Side-chain swaps in a minibinder against a bacterial PIN domain-containing protein

Target sequence: MKSKSQRIILDTNLWISFLISKNYAQLDEIIFERKCTLIFSEELLNEFLEVIKRPKLRRFFSQEDTENLIETIEEYAEFIDVSSNVEICRDEKDNFLLSLSKDSNADFLLTGDQDLLVLEKFEKTNILKISQFLATQ

Starting binder sequence: NRLLDEARRESIRIKILFAFQIEPLVSPELAERVEKFMKMLGDKLKALKKGYKEGKFDEKAAKELLEIQKGMVDALRNKDFAAIEAYARLAN

Predicted structure:
């Protein structure tokens, strides 16, 4: 049995997708079957919260969704204080995800963003789609 | 440091509860006051983290921060708008 869990960053769009669809099967596999540690930072959380402020998205968020998110973060996430300032991508949000990857020693960054996917790997972090990650063992 | 970890968790709870459940229900004016309150809490937590790194951890200030955070979490969960406004005024 491994003594260390894999360290996974999920981008904001994946979190939004889980909440909108109410389909947590992929998230549950990462947390409970693969026993991964979710990597967050205050900045990543703030980006997510800024997106859910949009009026057309607010209707998807019940009180139960709120409490489930809080519980998931408290039980399965590690918050990282990010100090690196990576400047590889045009988009500051993509650069922040790379900075978080570096400062957290993340094993994987899961994203659908092609600007990140084209890198394939950044330092110790493998960058791929969530479906590609779940297809491996 | 246990107190800093608790304060981080409470800060996260406040942000999530406010954004998901409270912000749509309050005036833009009250929402702005809560945003300033959350910034004040973040600044206090940042200062406590810096003090800890420098060997100057202010345990009393950390406990006071936690008391305020837990009070606001309870207010947000109960949709107690009078209490939410009272806590938000601490940033003014």
């Amino acid at each position: 049995m491994k003594s260390k869990s894999q360290r996974i960053i999920l981008d904001t769009n994946l979190w939004i997708s889980f909440l909108i669809s109410k389909n947590y099967a992929q998230l549950d596999e990462i947390i409970f079957e693969r026993k991964c540690t979710l990597i967050f930072s205050e900045e990543l959380l703030n980006e997510f919260l800024e997106v859910i402020k949009r009026p057309k998205l607010r209707r998807f968020f019940s009180q139960e969704d709120t409490e489930n998110l809080i519980e998931t973060i408290e039980e399965y996430a590690e918050f990282i204080d990010v100090s690196s300032n990576v400047e590889i991508c045009r988009d500051e949000k993509d650069n922040f995800l790379l900075s978080l990857s570096k400062d957290s020693n993340a094993d994987f960054l899961l994203t659908g963003d092609q600007d990140l996917l084209v890198l394939e790997k950044f330092e110790k972090t493998n960058i791929l789609k969530i479906s590609q990650f779940l297809a491996t063992q | 440091n246990r107190l800093l970890d608790e304060a981080r968790r409470e800060s996260i709870r406040i942000k999530i509860l406010f954004a998901f459940q409270i912000e749509p229900l309050v005036s833009p004016e009250l929402a702005e006051r809560v945003e300033k309150f959350m910034k004040m809490l973040g600044d206090k937590l940042k200062a406590l983290k810096k003090g800890y790194k420098e060997g100057k951890f202010d345990e009393k200030a950390a406990k006071e921060l936690l008391e305020i955070q837990k009070g606001m979490v309870d207010a947000l969960r109960n949709k107690d708008f009078a209490a939410i406004e009272a806590y938000a005024r601490l940033a003014n």

The site is mostly helical. Target Leu45, Leu49, Ile52, Phe61, Leu69, Ile70 and Phe79 form a nonpolar surface, bordered by charged residues such as Glu42, Lys53, Arg58, Glu67 and Glu74. The binder lays its first helix across it.

All structures and outcomes here are computed, and none has been checked by experiment. Each mutant is made from the baseline, the best binder so far, and compared with it.

Problem. Is the G42R mutant predicted to bind more tightly than the baseline?

Solution. No, less tightly. Gly42, in the binder's second helix, has no stable contact, whereas arginine forms a salt bridge with target Glu42. That favorable-looking pair does not explain the loss.

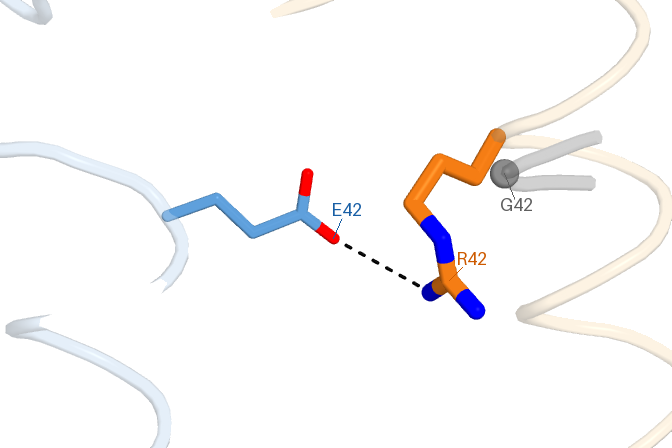
G42R beside target Glu42, with the old side chain gray, the new one orange and target residues blue, as in every close-up. These views use one predicted model apiece and draw its polar contacts as dashes; only those that persist from model to model count as bonds in the text.

Problem. What does I12T+I16L+F20L do to predicted binding?

Solution. It strengthens binding greatly, and this mutant becomes the baseline. All three swaps lie in the first helix. Thr12 keeps target Leu45 but gives up Phe79, and Leu16 trades target Leu45 for Leu49. Leu20 retains target Ile52, Phe61 and Thr66 without reaching Phe48, Leu49 or Leu69. Smaller side chains may let the helix settle better, but this mutant cannot show which swap matters.

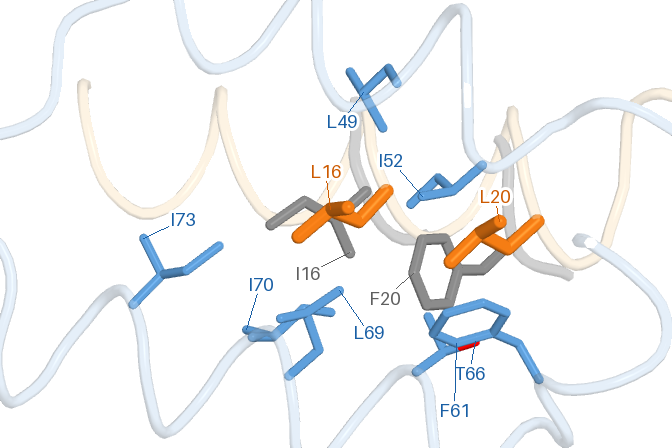
F20L and I16L among target Leu49, Ile52, Phe61, Thr66, Leu69 and Ile70.

Problem. Is the binder expected to be worse than the baseline after R8H+T12I+L20K?

Solution. Yes, far worse. The model finds no reliable placement for it. Lysine brings a charge to the largely nonpolar pocket at target Ile52 and Phe61, a plausible cause, though the other swaps may contribute.

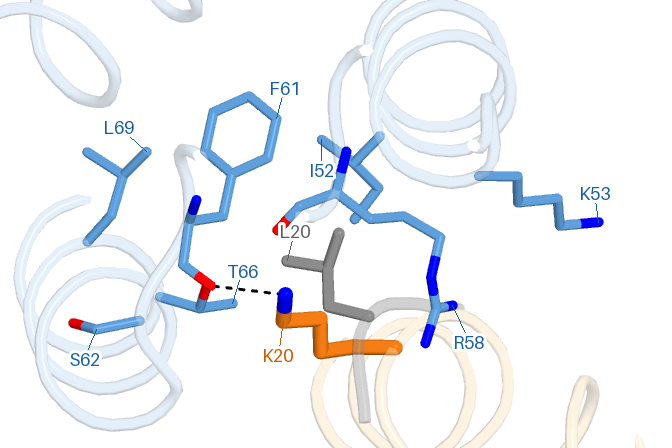
L20K near target Ile52, Lys53, Arg58 and Phe61.

Problem. On the present baseline, is G42R predicted to improve binding, or is it a liability?

Solution. It is a liability. This time neither glycine nor arginine holds a contact with the target, so the interface offers no explanation.

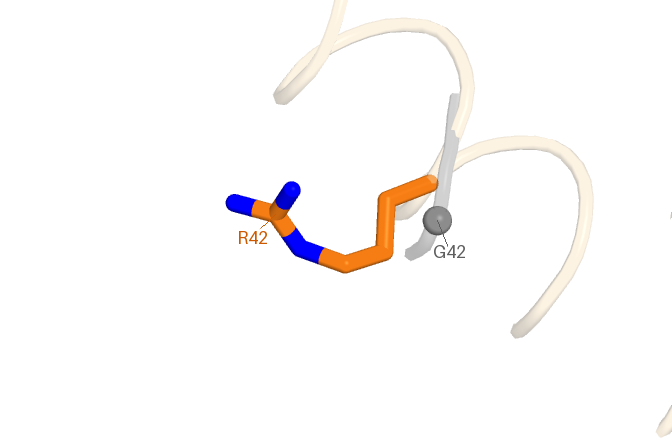
G42R, with no target residue near enough to draw.

Problem. Is the T12I mutant modelled as a stronger or weaker binder than the baseline?

Solution. Neither, it is about on par, and Thr12 stays. Both side chains touch target Leu45, and isoleucine also reaches Phe79. This position seems to accept either branched residue, polar or not.

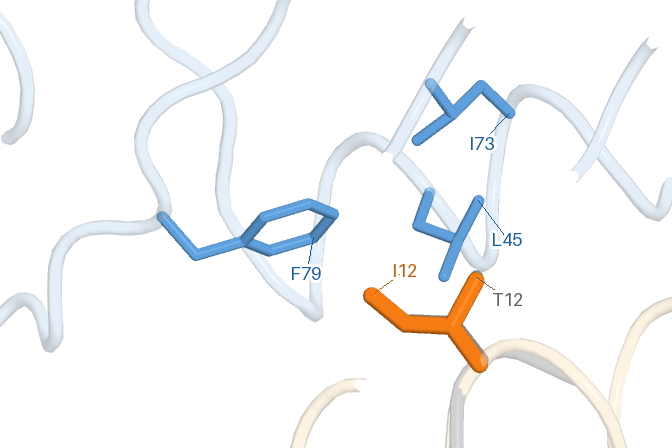
T12I beside target Leu45, Ile73 and Phe79.

Problem. Is the L20E mutant predicted to bind more tightly than the baseline?

Solution. No, far less tightly, and no dependable complex emerges. Leucine sits against target Ile52, Phe61 and Thr66. Burying a carboxylate there probably costs more than the nearby target Lys53 and Arg58 can repay.

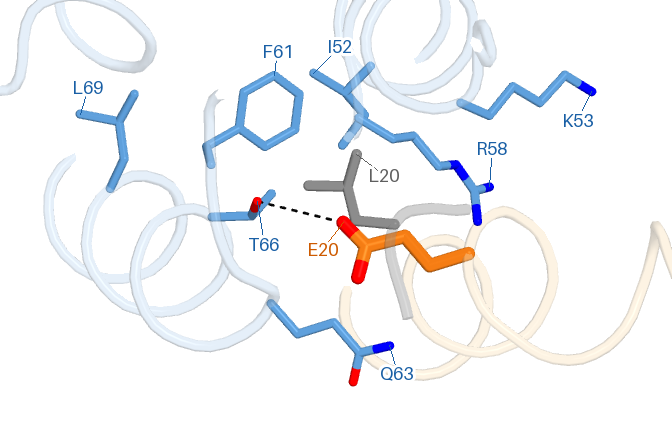
L20E near target Ile52, Lys53, Arg58, Phe61 and Thr66.

Problem. What does A19L+L20F+E23D do to computed binding?

Solution. It weakens binding sharply. Ala19 touches only target Lys53, while Leu19 spreads onto Leu49, Ile52 and Arg58. Phe20 also meets target Arg58, and the salt bridge from position 23 moves from target Lys53 to Arg58. Enlarging adjacent residues may crowd the helix, although no swap is isolated.

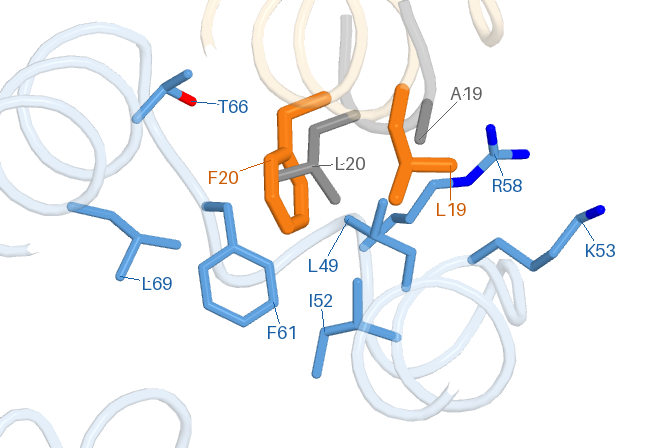
L20F and A19L among target Leu49, Ile52, Lys53, Arg58 and Phe61.

Problem. Is the binder expected to be worse than the baseline after L17Q?

Solution. Yes, it is worse. Gln17, in the first helix, still touches target Ile70 and adds hydrogen bonds to Gln63 and Glu67. However, binder Arg77 and Lys79 lose their bonds to target Gln63. The amide may merely displace existing partners while covering Ile70 less well than leucine.

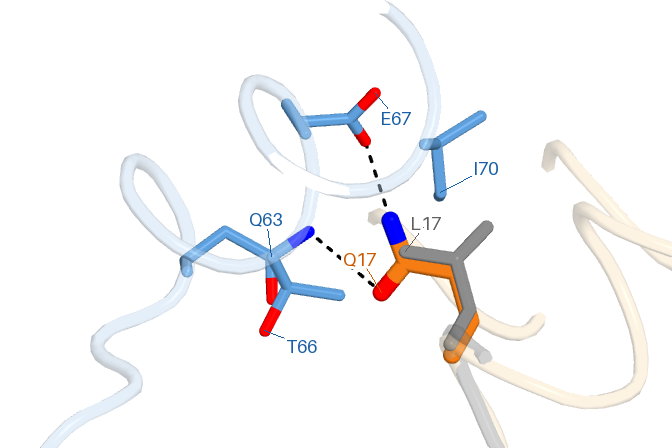
L17Q beside target Gln63, Glu67 and Ile70.

Problem. Is T12Y+A19Y+L20E predicted to improve binding, or is it a liability?

Solution. It is a severe liability, leaving the binder without a credible docked position. L20E does this alone, so little can be learned about the tyrosines that replace the small residues facing target Leu45 and Lys53.

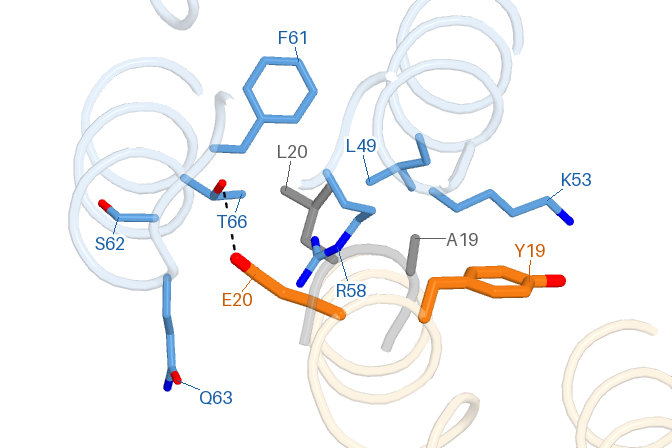
L20E and A19Y near target Leu49, Lys53, Arg58 and Phe61.

Problem. Is the L20F mutant modelled as a stronger or weaker binder than the baseline?

Solution. Weaker. The ring keeps leucine's partners and extends to target Phe48 and Leu69, but binder Leu16 loses target Leu49 and binder Ala19 loses target Lys53. Its bulk seems to unseat its neighbors, which suggests that F20L contributes to the earlier gain.

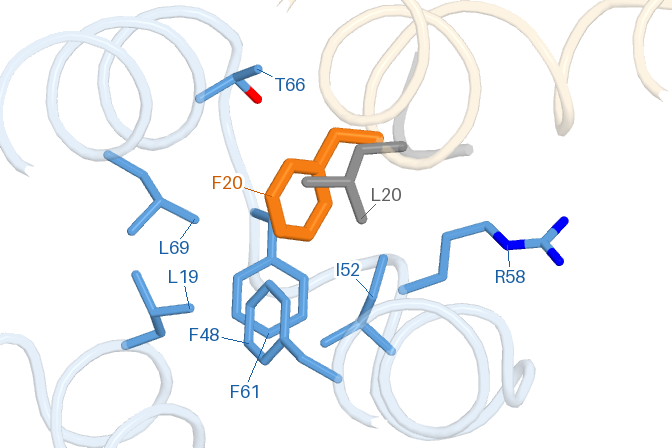
L20F among target Phe48, Ile52, Phe61, Thr66 and Leu69.

Problem. Is the L20A+E23S+E35Q mutant predicted to bind more tightly than the baseline?

Solution. No, less tightly. Ala20 keeps target Phe61 and Thr66 but falls short of Ile52, and Ser23 loses the salt bridge to target Lys53. Position 35, in the second helix, only grazes that lysine either way. An underfilled pocket and a missing charge pair could each contribute.

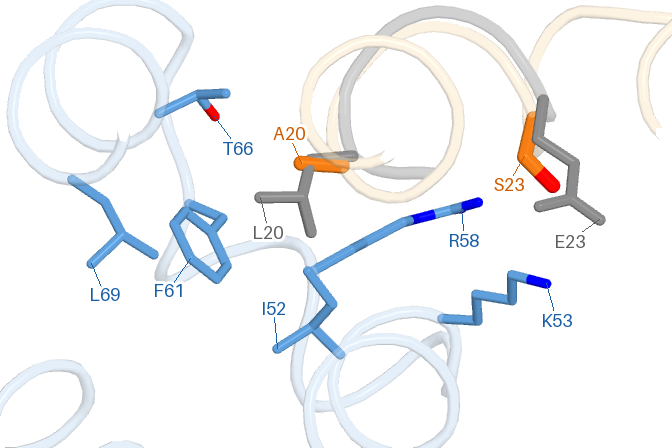
L20A and E23S near target Ile52, Lys53, Phe61 and Thr66.

Problem. What does R9K+L17K+E23P do to computed binding?

Solution. It weakens binding greatly. Lys9 touches target Glu74 as arginine does, while Lys17 trades packing on target Ile70 for a salt bridge with Glu67. Pro23 cannot pair with target Lys53 and may distort the helix. Binder Arg8 also replaces Arg13 as the partner of target Glu74, so the cause could be shared.

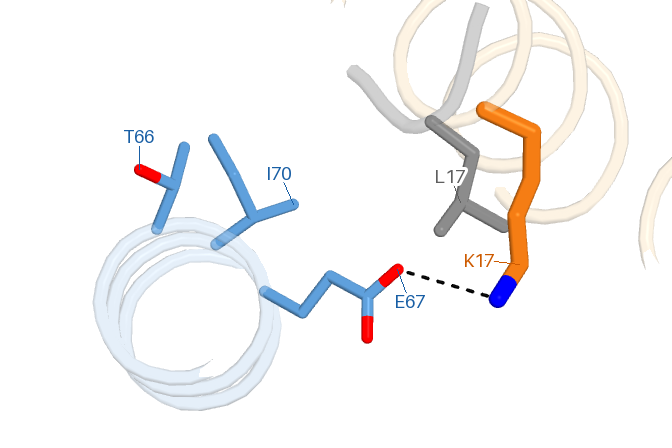
L17K beside target Thr66, Glu67 and Ile70.

Problem. Is the binder expected to be worse than the baseline after L16I?

Solution. No, it binds better, and this mutant becomes the baseline. Ile16 keeps target Leu49 and Ile70 and exchanges Leu69 for Leu45, while binder Leu20 gains target Lys53. The two side chains are the same size, so branching nearer the backbone probably suits this nonpolar patch.

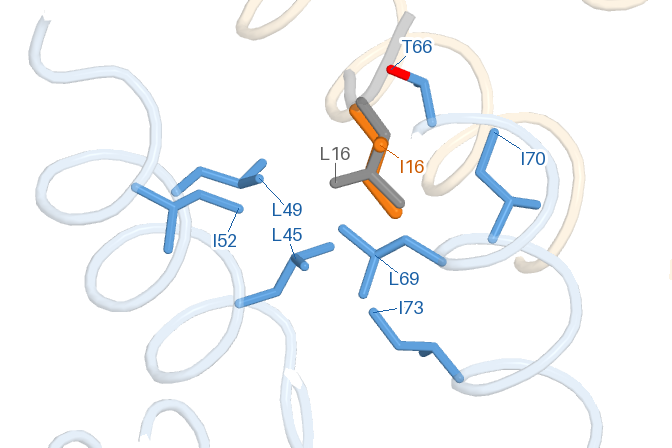
L16I among target Leu45, Leu49, Leu69 and Ile70.

Problem. Is R8Q+I16L+A19V predicted to improve binding, or is it a liability?

Solution. It is a liability. Gln8 keeps target Phe79 and adds a hydrogen bond to Glu42, and Val19 adds a backbone bond to target Arg58. Leu16, however, loses target Leu45 and Leu49, and binder Glu23 turns from target Lys53 to Arg58. Undoing L16I may account for the drop, leaving the other swaps unresolved.

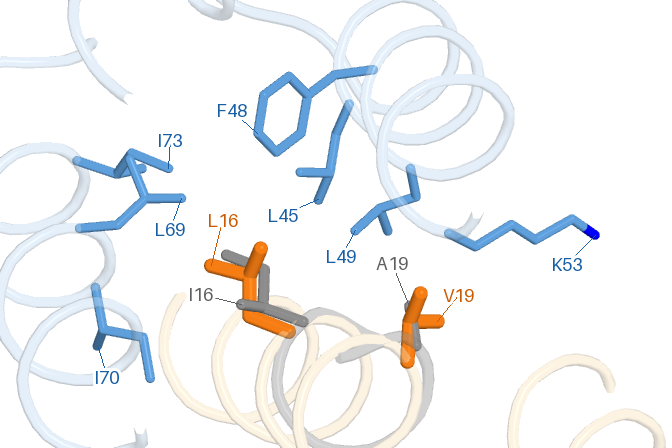
I16L and A19V near target Leu45, Leu49, Lys53, Leu69 and Ile70.

Problem. Is the I16G+Q21R+E23L mutant modelled as a stronger or weaker binder than the baseline?

Solution. Much weaker, with no trustworthy bound arrangement. Glycine removes the side chain covering target Leu45, Leu49 and Ile70. Arginine replaces a glutamine that hydrogen bonds to target Thr66 and the backbone of Phe61 and Ser62. Leucine cannot form a salt bridge with target Lys53. Any of these could matter.

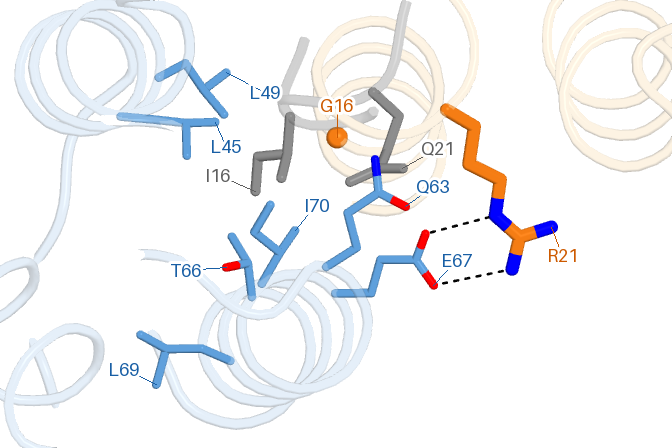
Q21R and I16G near target Leu45, Leu49, Gln63, Thr66 and Ile70.

Problem. Is the P24K mutant predicted to bind more tightly than the baseline?

Solution. No, less tightly. Both residues rest against target Arg58, so the contacts do not explain it. Lysine may be repelled by that arginine, or proline may help shape the end of the first helix.

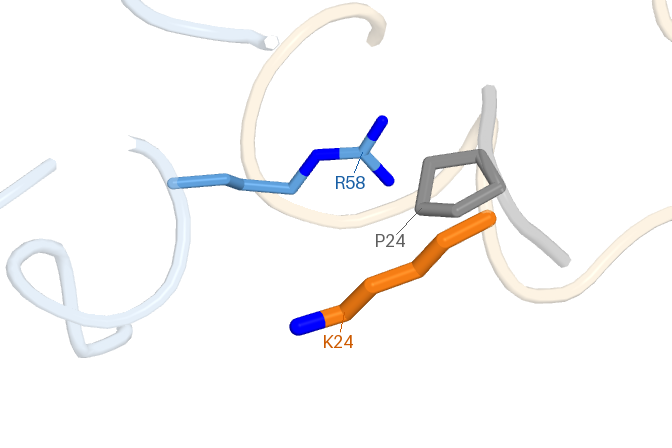
P24K beside target Arg58.

Problem. What does A7L+L20F+L25E do to computed binding?

Solution. It weakens binding sharply. Positions 7 and 25, in the first helix, make no lasting target contact before or after. Phe20 again reaches target Phe48 and Leu69, while binder Ile16 and Ala19 lose target Leu49 and Lys53, respectively. The drop exceeds that of L20F on the earlier baseline, so the other swaps may affect the binder's own fold.

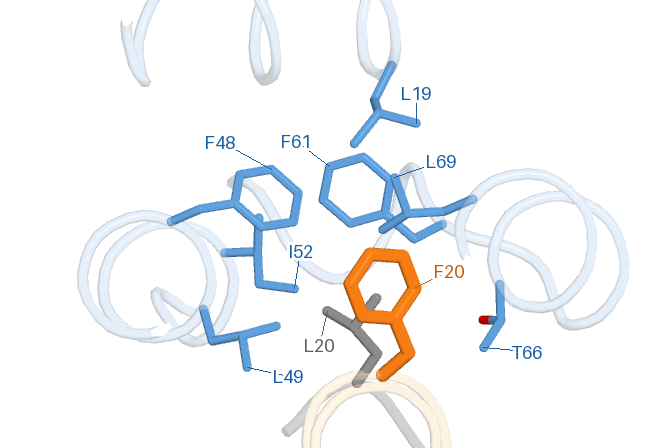
L20F among target Phe48, Leu49, Ile52, Phe61 and Leu69.

Problem. Is the binder expected to be worse than the baseline after R8N+R13K+L20M?

Solution. Yes, far worse. Asn8 loses target Phe79, Lys13 preserves the salt bridge to target Glu74, and Met20 stays in the pocket but loses target Lys53. Binder Thr12 and Ile16 slip off target Leu45 and Leu49, and binder Glu10 comes close to the like-charged target Glu74. The helix appears to shift, with no single swap clearly responsible.

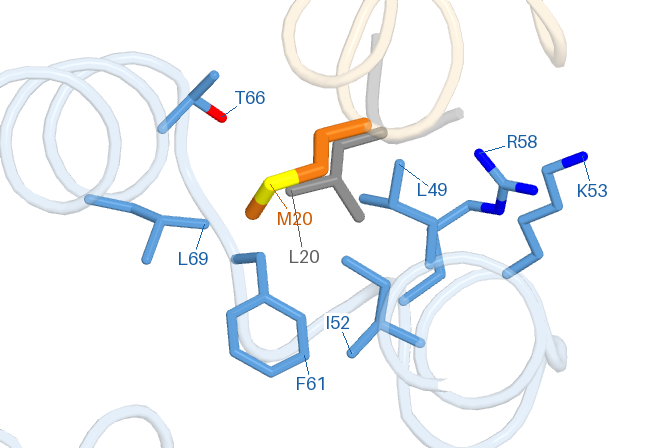
L20M near target Ile52, Lys53, Phe61 and Thr66.

Problem. Is A19V+L20P+Q21M predicted to improve binding, or is it a liability?

Solution. It is a major liability. Val19 adds target Ile52, and Pro20 keeps most of leucine's partners, but proline tends to disrupt a helix. Met21 still touches target Gln63 yet cannot make glutamine's hydrogen bonds, and binder Glu23 loses target Lys53. Backbone strain and lost polar bonds are both plausible causes.

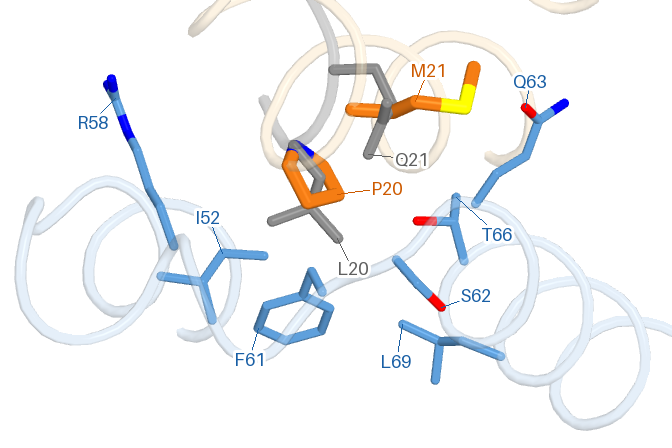
L20P and Q21M near target Ile52, Phe61, Ser62, Gln63 and Thr66.

The best design overall is the baseline reached with L16I. It differs from the start by I12T+F20L and is predicted to bind far better, with a confidently modelled interface.

Final binder sequence: NRLLDEARRESTRIKILFALQIEPLVSPELAERVEKFMKMLGDKLKALKKGYKEGKFDEKAAKELLEIQKGMVDALRNKDFAAIEAYARLAN

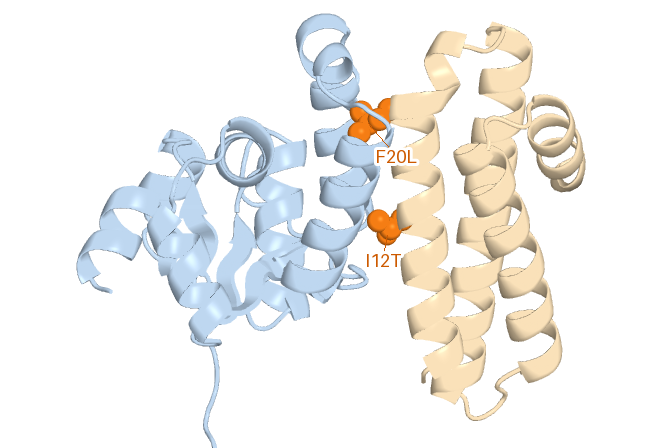
The final complex, with the target pale blue, the binder pale orange and side chains that differ from the start as orange spheres.

The predictions favor medium-sized aliphatic side chains along the binder's first helix. Position 20 does best with leucine against target Ile52, Phe61 and Thr66, where phenylalanine appears too bulky and glutamate is very costly. Position 16 prefers isoleucine over target Leu45, Leu49 and Ile70. Position 17 favors leucine over glutamine on target Ile70, while position 12 accepts threonine or isoleucine.

Around this core, the favored design keeps binder Gln21 bonded to the target's Phe61 and Ser62 backbone, and binder Pro24 against target Arg58. It pairs binder Arg13, Lys15 and Glu23 with target Glu74, Glu42 and Lys53, respectively. Support for Gln21, Glu23 and a small Ala19 comes only from combined swaps, and the Arg13 and Lys15 pairs are not tested on their own.

The predictions argue against charge at binder position 20, lysine at 24, arginine at 42 and, less certainly, proline or glycine in the contacting stretch of the helix. An added contact is no guarantee of a predicted gain, especially when it displaces those of neighboring residues.